# Side-chain swaps in a minibinder against a *Cellulomonas* sensory transduction regulator

The starting design is a helical minibinder of 92 residues, and it has no reliably predicted position on its target, a sensory transduction regulator from *Cellulomonas* (possibly a single domain of it). All structures here are computed, and every verdict on binding comes from those models rather than from measurement.

Target sequence: MSTAITAYRDAVLMASDSGYCPPDAVLSQIHSALRGAVPRFVSLVANLDDSTPPRANGLLVVFTDSLVAHVTFARMPGNDADTDAVGPFTVEVARRTALTSLSIIYQTNHDSAYDVSVGALAPSARIILKYTGFSAELAITKAGTEHDVDALYAALLTELA

Starting binder sequence: MKEYKKIVEDIREFFKEGGSPAETAREIIKVVKKILKEIGDEDPEDSALLKSILIEFNDLLFSKNVDSPESKEKIDELFEELLEIIEKRENQ

Computed backbone of the complex, before any changes:
């Protein structure tokens, strides 16, 4: 019960630059869609409006050992304090082996800001992923998250091979 | 740890001088996340306490009543809890 949803909430908060996290009801649906798997990596982009409390437009990507979820939502409230019904959101799920391409976009180019270690990404880099069955590309940004994007990148490269 | 103590104290001063409770919560969430990353798996007990503090600030940030006297009092209590953990770790 609390351990599984707590793990998702912890993972989302570590990914959230703004401190936003979707309500537990949304996290519960994602957990169910991923068949109860442990979240290994989370990416969140959330644009907060000026309301009180703020609501978010955004997308959430959750990687487990075998599955990846792409979640989109609009004007989503924050966690737990809200008794209102959660509005519509979408969850798309694919196998990680359904990855068909990986692109890297470098938003700033400078020699001194780039780590040349194998498997490391420049701090400004974005990873663009295409999965069979998803309606849109996934974008993962290294900045603003405490999740290990370099480790994910290395795993994704292996999965393409 | 010394730099985290200073940062948290500065944010608390901003809050006590009338700074936005929501902005206060947002800034503290960033600091707690960095501390959690540094602790890693080394101290499960302190990590659990910090995660609890993180969740409580998150709940306040997205509460309808974040500007209420009750929420402001809770924020001050959470600062005390956070600073106790930071000070404990400085003395280790």
């Amino acid at each position: 019960m609390s351990t599984a949803i707590t793990a998702y909430r912890d993972a989302v908060l570590m990914a959230s630059d703004s401190g936003y996290c979707p309500p537990d009801a949304v996290l519960s649906q994602i957990h169910s869609a991923l068949r109860g798997a442990v979240p290994r990596f989370v990416s969140l982009v959330a644009n907060l409006d000026d309301s009180t409390p703020p609501r978010a437009n955004g997308l959430l990507v959750v990687f487990t050992d075998s599955l990846v979820a792409h979640v989109t939502f609009a004007r989503m409230p924050g966690n737990d304090a809200d008794t209102d019904a959660v509005g519509p959101f979408t969850v798309e799920v694919a196998r990680r082996t359904a990855l068909t391409s990986l692109s890297i976009i470098y938003q700033t180019n400078h020699d001194s800001a780039y780590d040349v270690s194998v498997g490391a990404l420049a701090p400004s880099a974005r990873i663009i992923l295409k999965y069979t069955g998803f309606s849109a590309e996934l974008a993962i940004t290294k900045a603003g998250t405490e999740h290990d994007v370099d480790a994910l990148y290395a795993a994704l490269l292996t999965e393409l091979a | 740890m010394k730099e985290y103590k200073k940062i948290v104290e500065d944010i608390r001063e901003f809050f006590k001088e009338g700074g936005s409770p929501a902005e206060t919560a947002r800034e503290i969430i960033k600091v707690v996340k960095k501390i959690l990353k540094e602790i890693g798996d080394e101290d499960p007990e302190d990590s659990a306490l910090l995660k609890s503090i993180l969740i409580e600030f998150n709940d306040l940030l997205f509460s309808k009543n974040v500007d209420s006297p009750e929420s402001k009092e809770k924020i001050d209590e959470l600062f005390e809890e956070l600073l106790e953990i930071i000070e404990k770790r400085e003395n280790q």

Each step makes one swap in the parent, the best design so far.

## 1. Phe62Ser

With Phe62Ser, predicted binding weakens. The swap trades an aromatic ring on the binder's third helix for a small polar group. Neither version docks convincingly, so contacts cannot explain the loss. Phe62 stays.

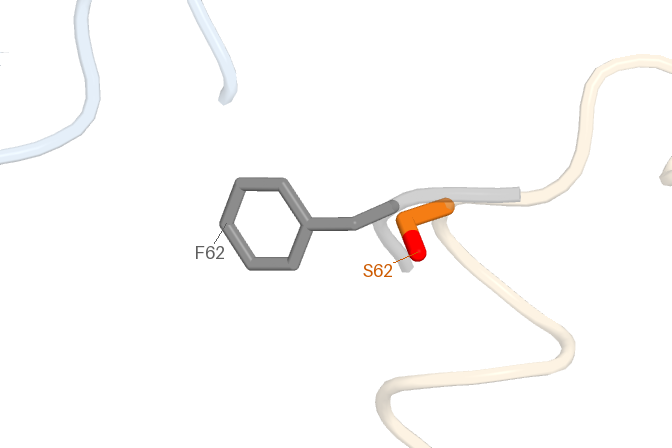
Phe62Ser, with the old binder laid onto the new pose, shows the old side chain in gray and the new in orange; target residues, blue elsewhere, are too distant to draw. Here and below, any dashes link polar atoms that lie close in one sampled model; a bond that most other predictions lack is treated as absent in the text.

## 2. Leu61Ile

Leu61Ile may make the binder far more potent than its parent, according to the prediction. The binder now finds a defined pose, although Ile61, on the third helix, only grazes the target's Pro54. So slight a contact hardly explains the gain; moving the side chain's branch closer to the backbone may instead adjust the binder's own packing. This variant becomes the parent.

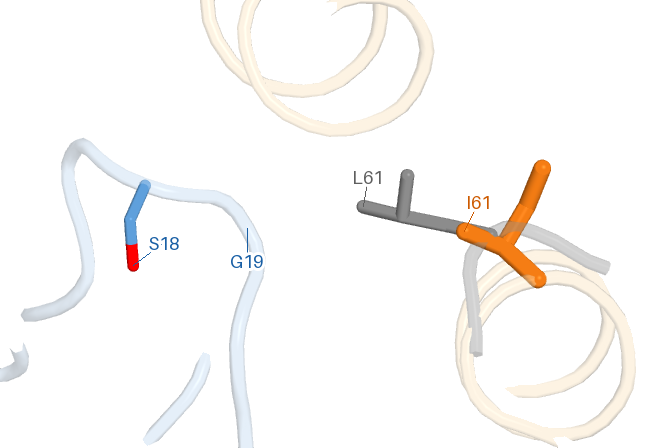
Leu61Ile is shown with target residues Ser18 and Gly19.

## 3. Ala25Leu

With Ala25Leu in place, the binder is predicted to fall far short of the parent. Ala25, on the second helix, lightly touches the target's loop at Ser18 and Gly19, whereas the variant has no dependable pose. There is probably too little room for leucine, and Ala25 is retained.

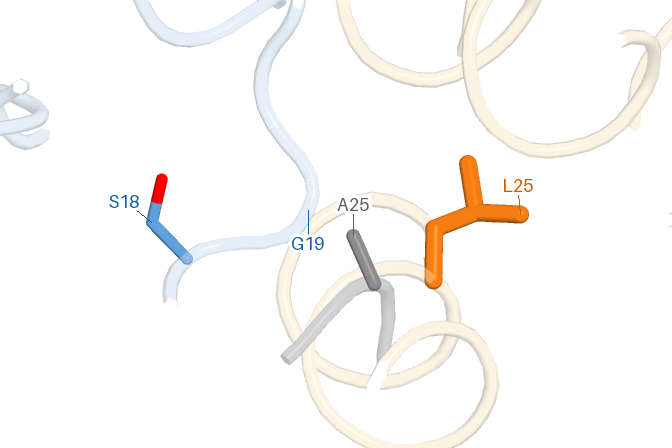
Ala25Leu, laid onto the parent's pose, is shown with target Ser18 and Gly19.

## 4. Ala22Lys

With Ala22Lys, modelled binding improves. On the second helix, alanine only brushes the target's Ser18, Leu48 and Pro54. Lysine lies against Leu48 and Pro54, hydrogen-bonds to the Leu48 backbone and forms a salt bridge with Asp50. Its hydrocarbon stem and positive tip appear well suited to a nonpolar patch bordered by an acid. The swap is carried forward.

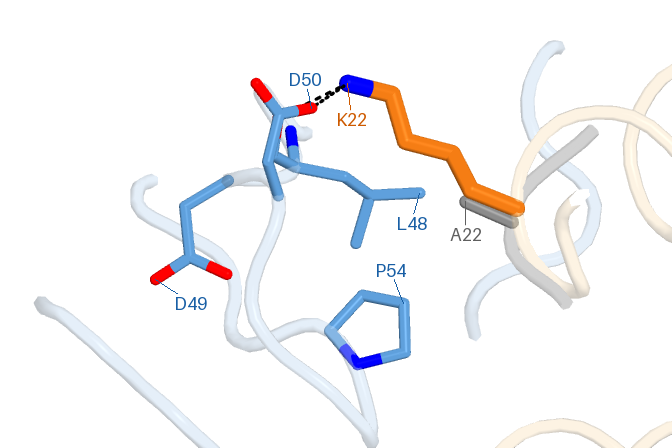
Ala22Lys is shown with target Leu48, Asp49, Asp50 and Pro54.

## 5. Leu36Val

Leu36Val is expected to leave the binder much less potent than the parent. Leu36, on the second helix, rests against the target's Met14, which the shorter valine scarcely reaches. Lost nonpolar packing is a likely cause, and leucine stays.

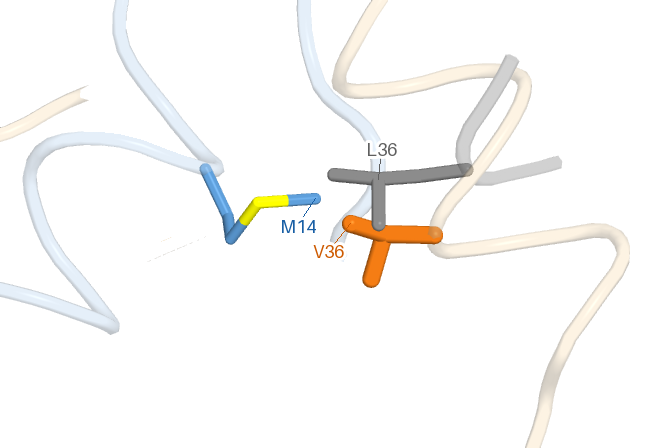
Leu36Val is shown with target Met14.

## 6. Asp59Asn

With Asp59Asn in place, the binder greatly underperforms the parent in the model. Asp59, on the third helix, makes a salt bridge with the target's Arg9 and a hydrogen bond to Asn79. With asparagine, similar in shape but neutral, no reliable pose remains. The negative charge therefore seems to anchor the binder, and Asp59 is kept.

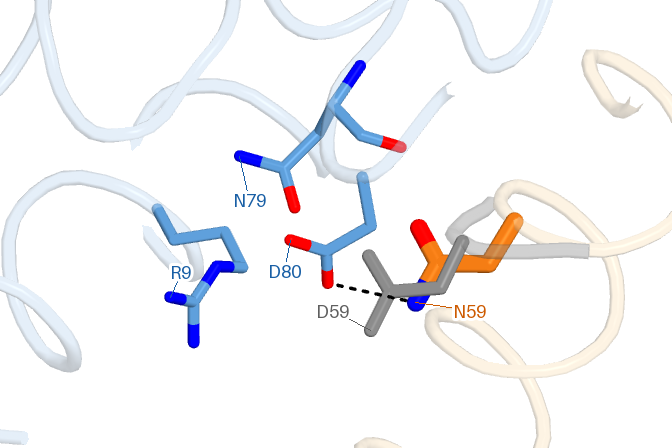
Asp59Asn is shown with target Arg9, Asn79 and Asp80.

## 7. Leu36Ile

With Leu36Ile, computed binding weakens. Both residues pack against the target's Met14, so the contacts alone do not separate them. Isoleucine, like valine, branches near the backbone, which may suit this helical site less well; its greater length may explain why it loses less than valine. The parent is unchanged.

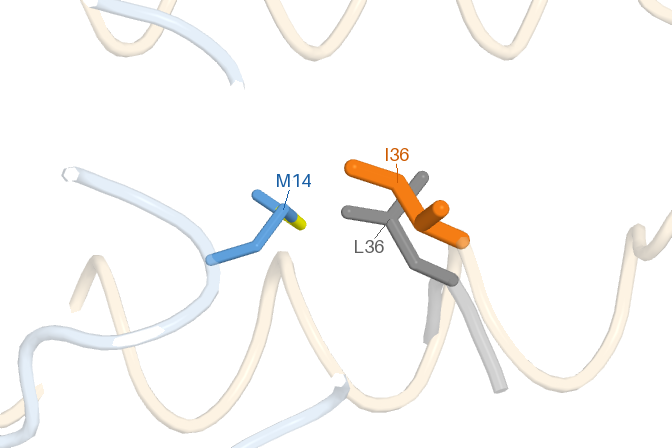
Leu36Ile is shown with target Met14.

## 8. Leu54Phe

Leu54Phe is predicted to make the binder far less potent than the parent. Leu54, on the third helix, just meets the target's Leu13 and Met14, and with phenylalanine the docking becomes uncertain. The ring may crowd either the interface or the binder's core. Leu54 remains.

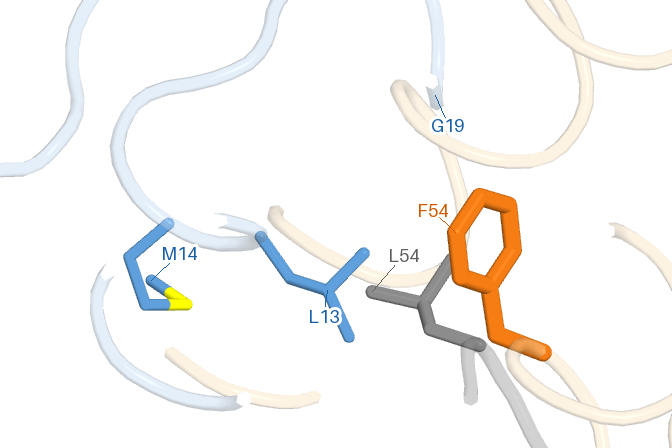
Leu54Phe is shown with target Leu13, Met14 and Gly19.

## 9. Lys22Leu

With Lys22Leu in place, the modelled binder trails the parent by a wide margin. Leucine still packs against the target's Leu48 but gives up the backbone hydrogen bond, the Pro54 contact and the Asp50 salt bridge. The binder's Ile29 also leaves target Gly19. Since lysine beats both alanine and leucine, its reach and charge probably matter more than nonpolar bulk, and it is retained.

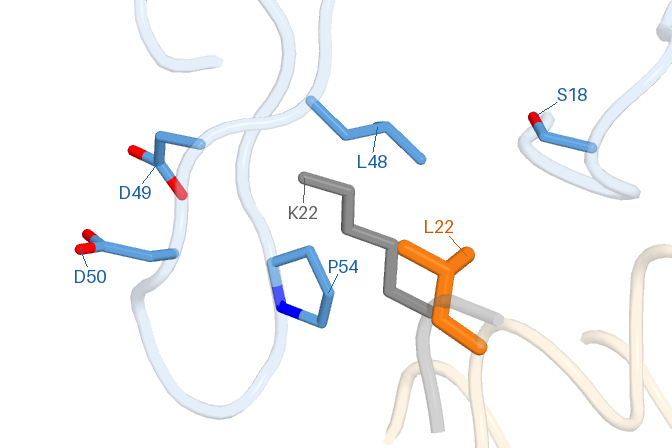
Lys22Leu is shown with target Ser18, Leu48, Asp49, Asp50 and Pro54.

## 10. Ile29Leu

With Ile29Leu, predicted binding declines. Ile29, on the second helix, sits against the target's Leu13 and Gly19, while leucine shifts to the polar Ser16 and Asp17, presumably poorer partners for a hydrocarbon. Isoleucine stays.

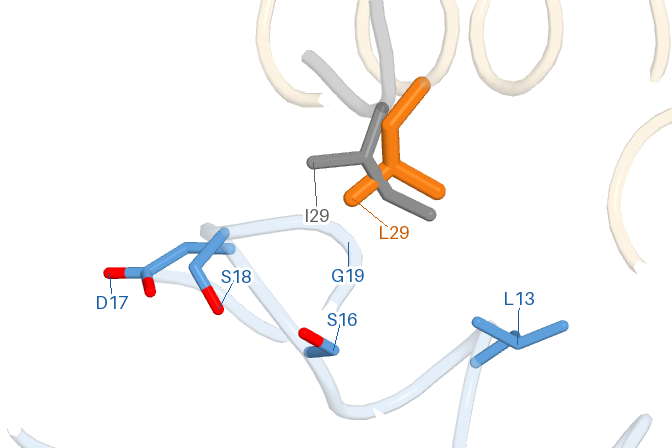
Ile29Leu is shown with target Leu13, Ser16, Asp17, Ser18 and Gly19.

## 11. Arg26Glu

Arg26Glu may render the binder less potent than the parent, by the model's estimate. Arg26, on the second helix, skims the target's Asp17 and Ser18. Glutamate packs more closely on Ser18, but its negative charge is plausibly unwelcome near Asp17. Arg26 is kept.

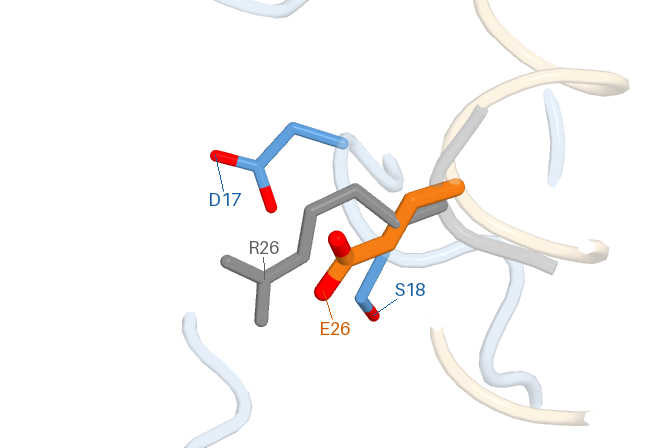
Arg26Glu is shown with target Asp17 and Ser18.

## 12. Ile29Thr

With Ile29Thr in place, the binder is expected to underperform the parent. The smaller, polar threonine holds the target's Gly19 but loses Leu13. The binder's Ile55 picks up Leu13, while its Asn58 loses a hydrogen bond to target Arg9. Both replacements at position 29 abandon Leu13, suggesting that this contact is part of isoleucine's advantage. The parent stands.

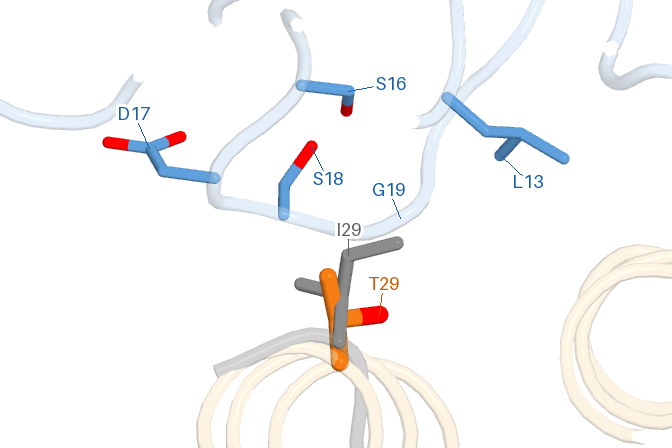
Ile29Thr is shown with target Leu13, Ser16, Asp17, Ser18 and Gly19.

## 13. Lys37Arg

With Lys37Arg, computed binding holds roughly steady. Lys37, on the second helix, hardly meets the target's Glu146, whereas arginine packs against it and forms a salt bridge. An exposed ion pair may earn little because water competes for both charges. The swap is not adopted.

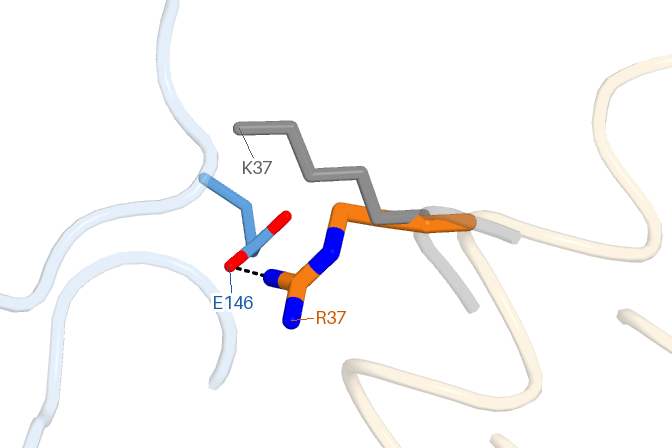
Lys37Arg is shown with target Glu146.

## 14. Lys33Gln

Lys33Gln is predicted to render the binder less potent than the parent. Lys33, on the second helix, hydrogen-bonds to the target backbone at Leu13, Met14, Ser16 and Gly144 and packs against Met14 and Glu146. Glutamine keeps most of this but loses Gly144 and Glu146, while the binder's Lys37 settles against Met14. Lysine's longer, charged side chain seems better able to span both regions, and it stays.

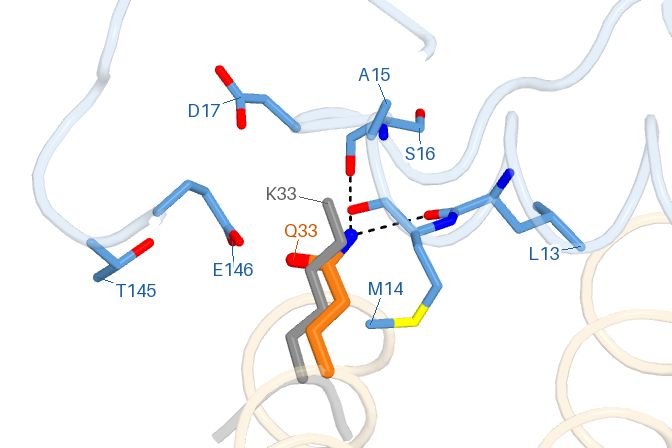
Lys33Gln is shown with target Leu13 through Asp17, Thr145 and Glu146.

## 15. Asp67Lys

With Asp67Lys in place, the binder about matches the parent in the prediction. Asp67, in a binder loop, grazes the target's Thr52, and lysine makes no consistent contact. The position is probably too peripheral for its charge to matter. Asp67 remains.

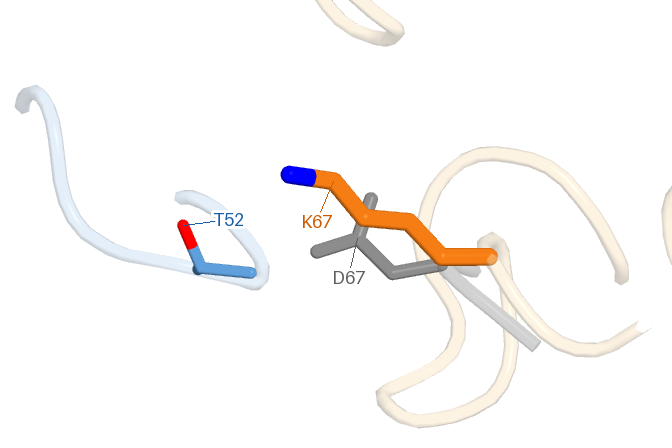
Asp67Lys is shown with target Thr52.

## 16. Ile55His

With Ile55His, predicted binding improves. Ile55, on the third helix, only packs against the target's Arg9. Histidine preserves that packing and adds a backbone hydrogen bond with Arg9 and a hydrogen bond to Asp10, although the binder's Lys64 loses a backbone hydrogen bond with target Asp80. A polar ring appears to suit this charged stretch of helix better than a hydrocarbon. The swap is kept.

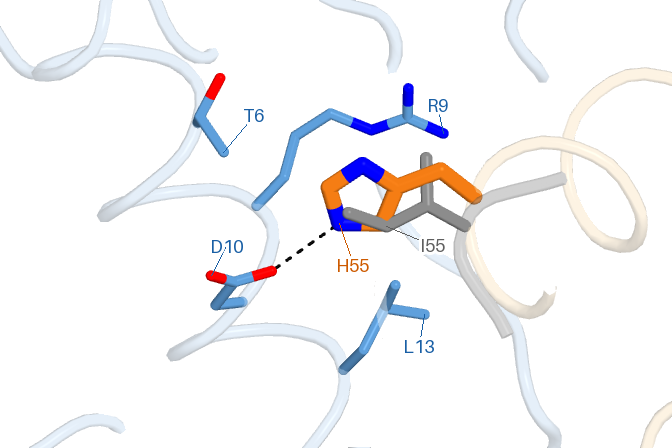
Ile55His is shown with target Thr6, Arg9, Asp10 and Leu13.

## What the target favors

The best design combines Leu61Ile, Ala22Lys and Ile55His. It has a confidently modelled interface and is predicted to bind far better than the start.

Final binder sequence: MKEYKKIVEDIREFFKEGGSPKETAREIIKVVKKILKEIGDEDPEDSALLKSILHEFNDLIFSKNVDSPESKEKIDELFEELLEIIEKRENQ

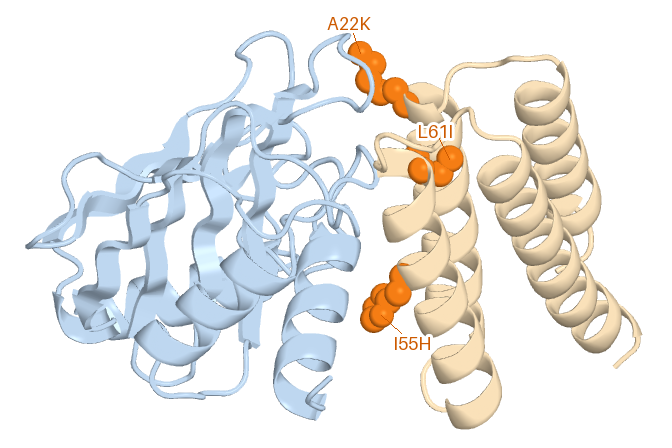
The final complex shows the target in pale blue, the binder in pale orange and the changed side chains as orange spheres.

On the binder's second helix, the predictions favor lysines at 22, reaching target Leu48 and Asp50, and at 33, reaching the backbone around Met14 and Gly144. They also favor closely fitted nonpolar residues: Ile29 against target Leu13 and Gly19, and Leu36 against Met14.

On the third helix, they favor an acid at 59 for target Arg9 and histidine at 55 for Arg9 and Asp10. Ile61 is strongly preferred to leucine despite little direct contact. The binder's Phe62 covers target Gly19, Tyr20 and Leu48, while its Asn58, never varied, hydrogen-bonds to Arg9 and the Gly19 backbone.

The models disfavor extra bulk at binder positions 25 and 54, loss of charge at 22, 33 or 59, an acid at 26, serine at 62, and even the conservative replacements tried at 29 and 36. Arginine at 37 and lysine at 67 bring no expected gain.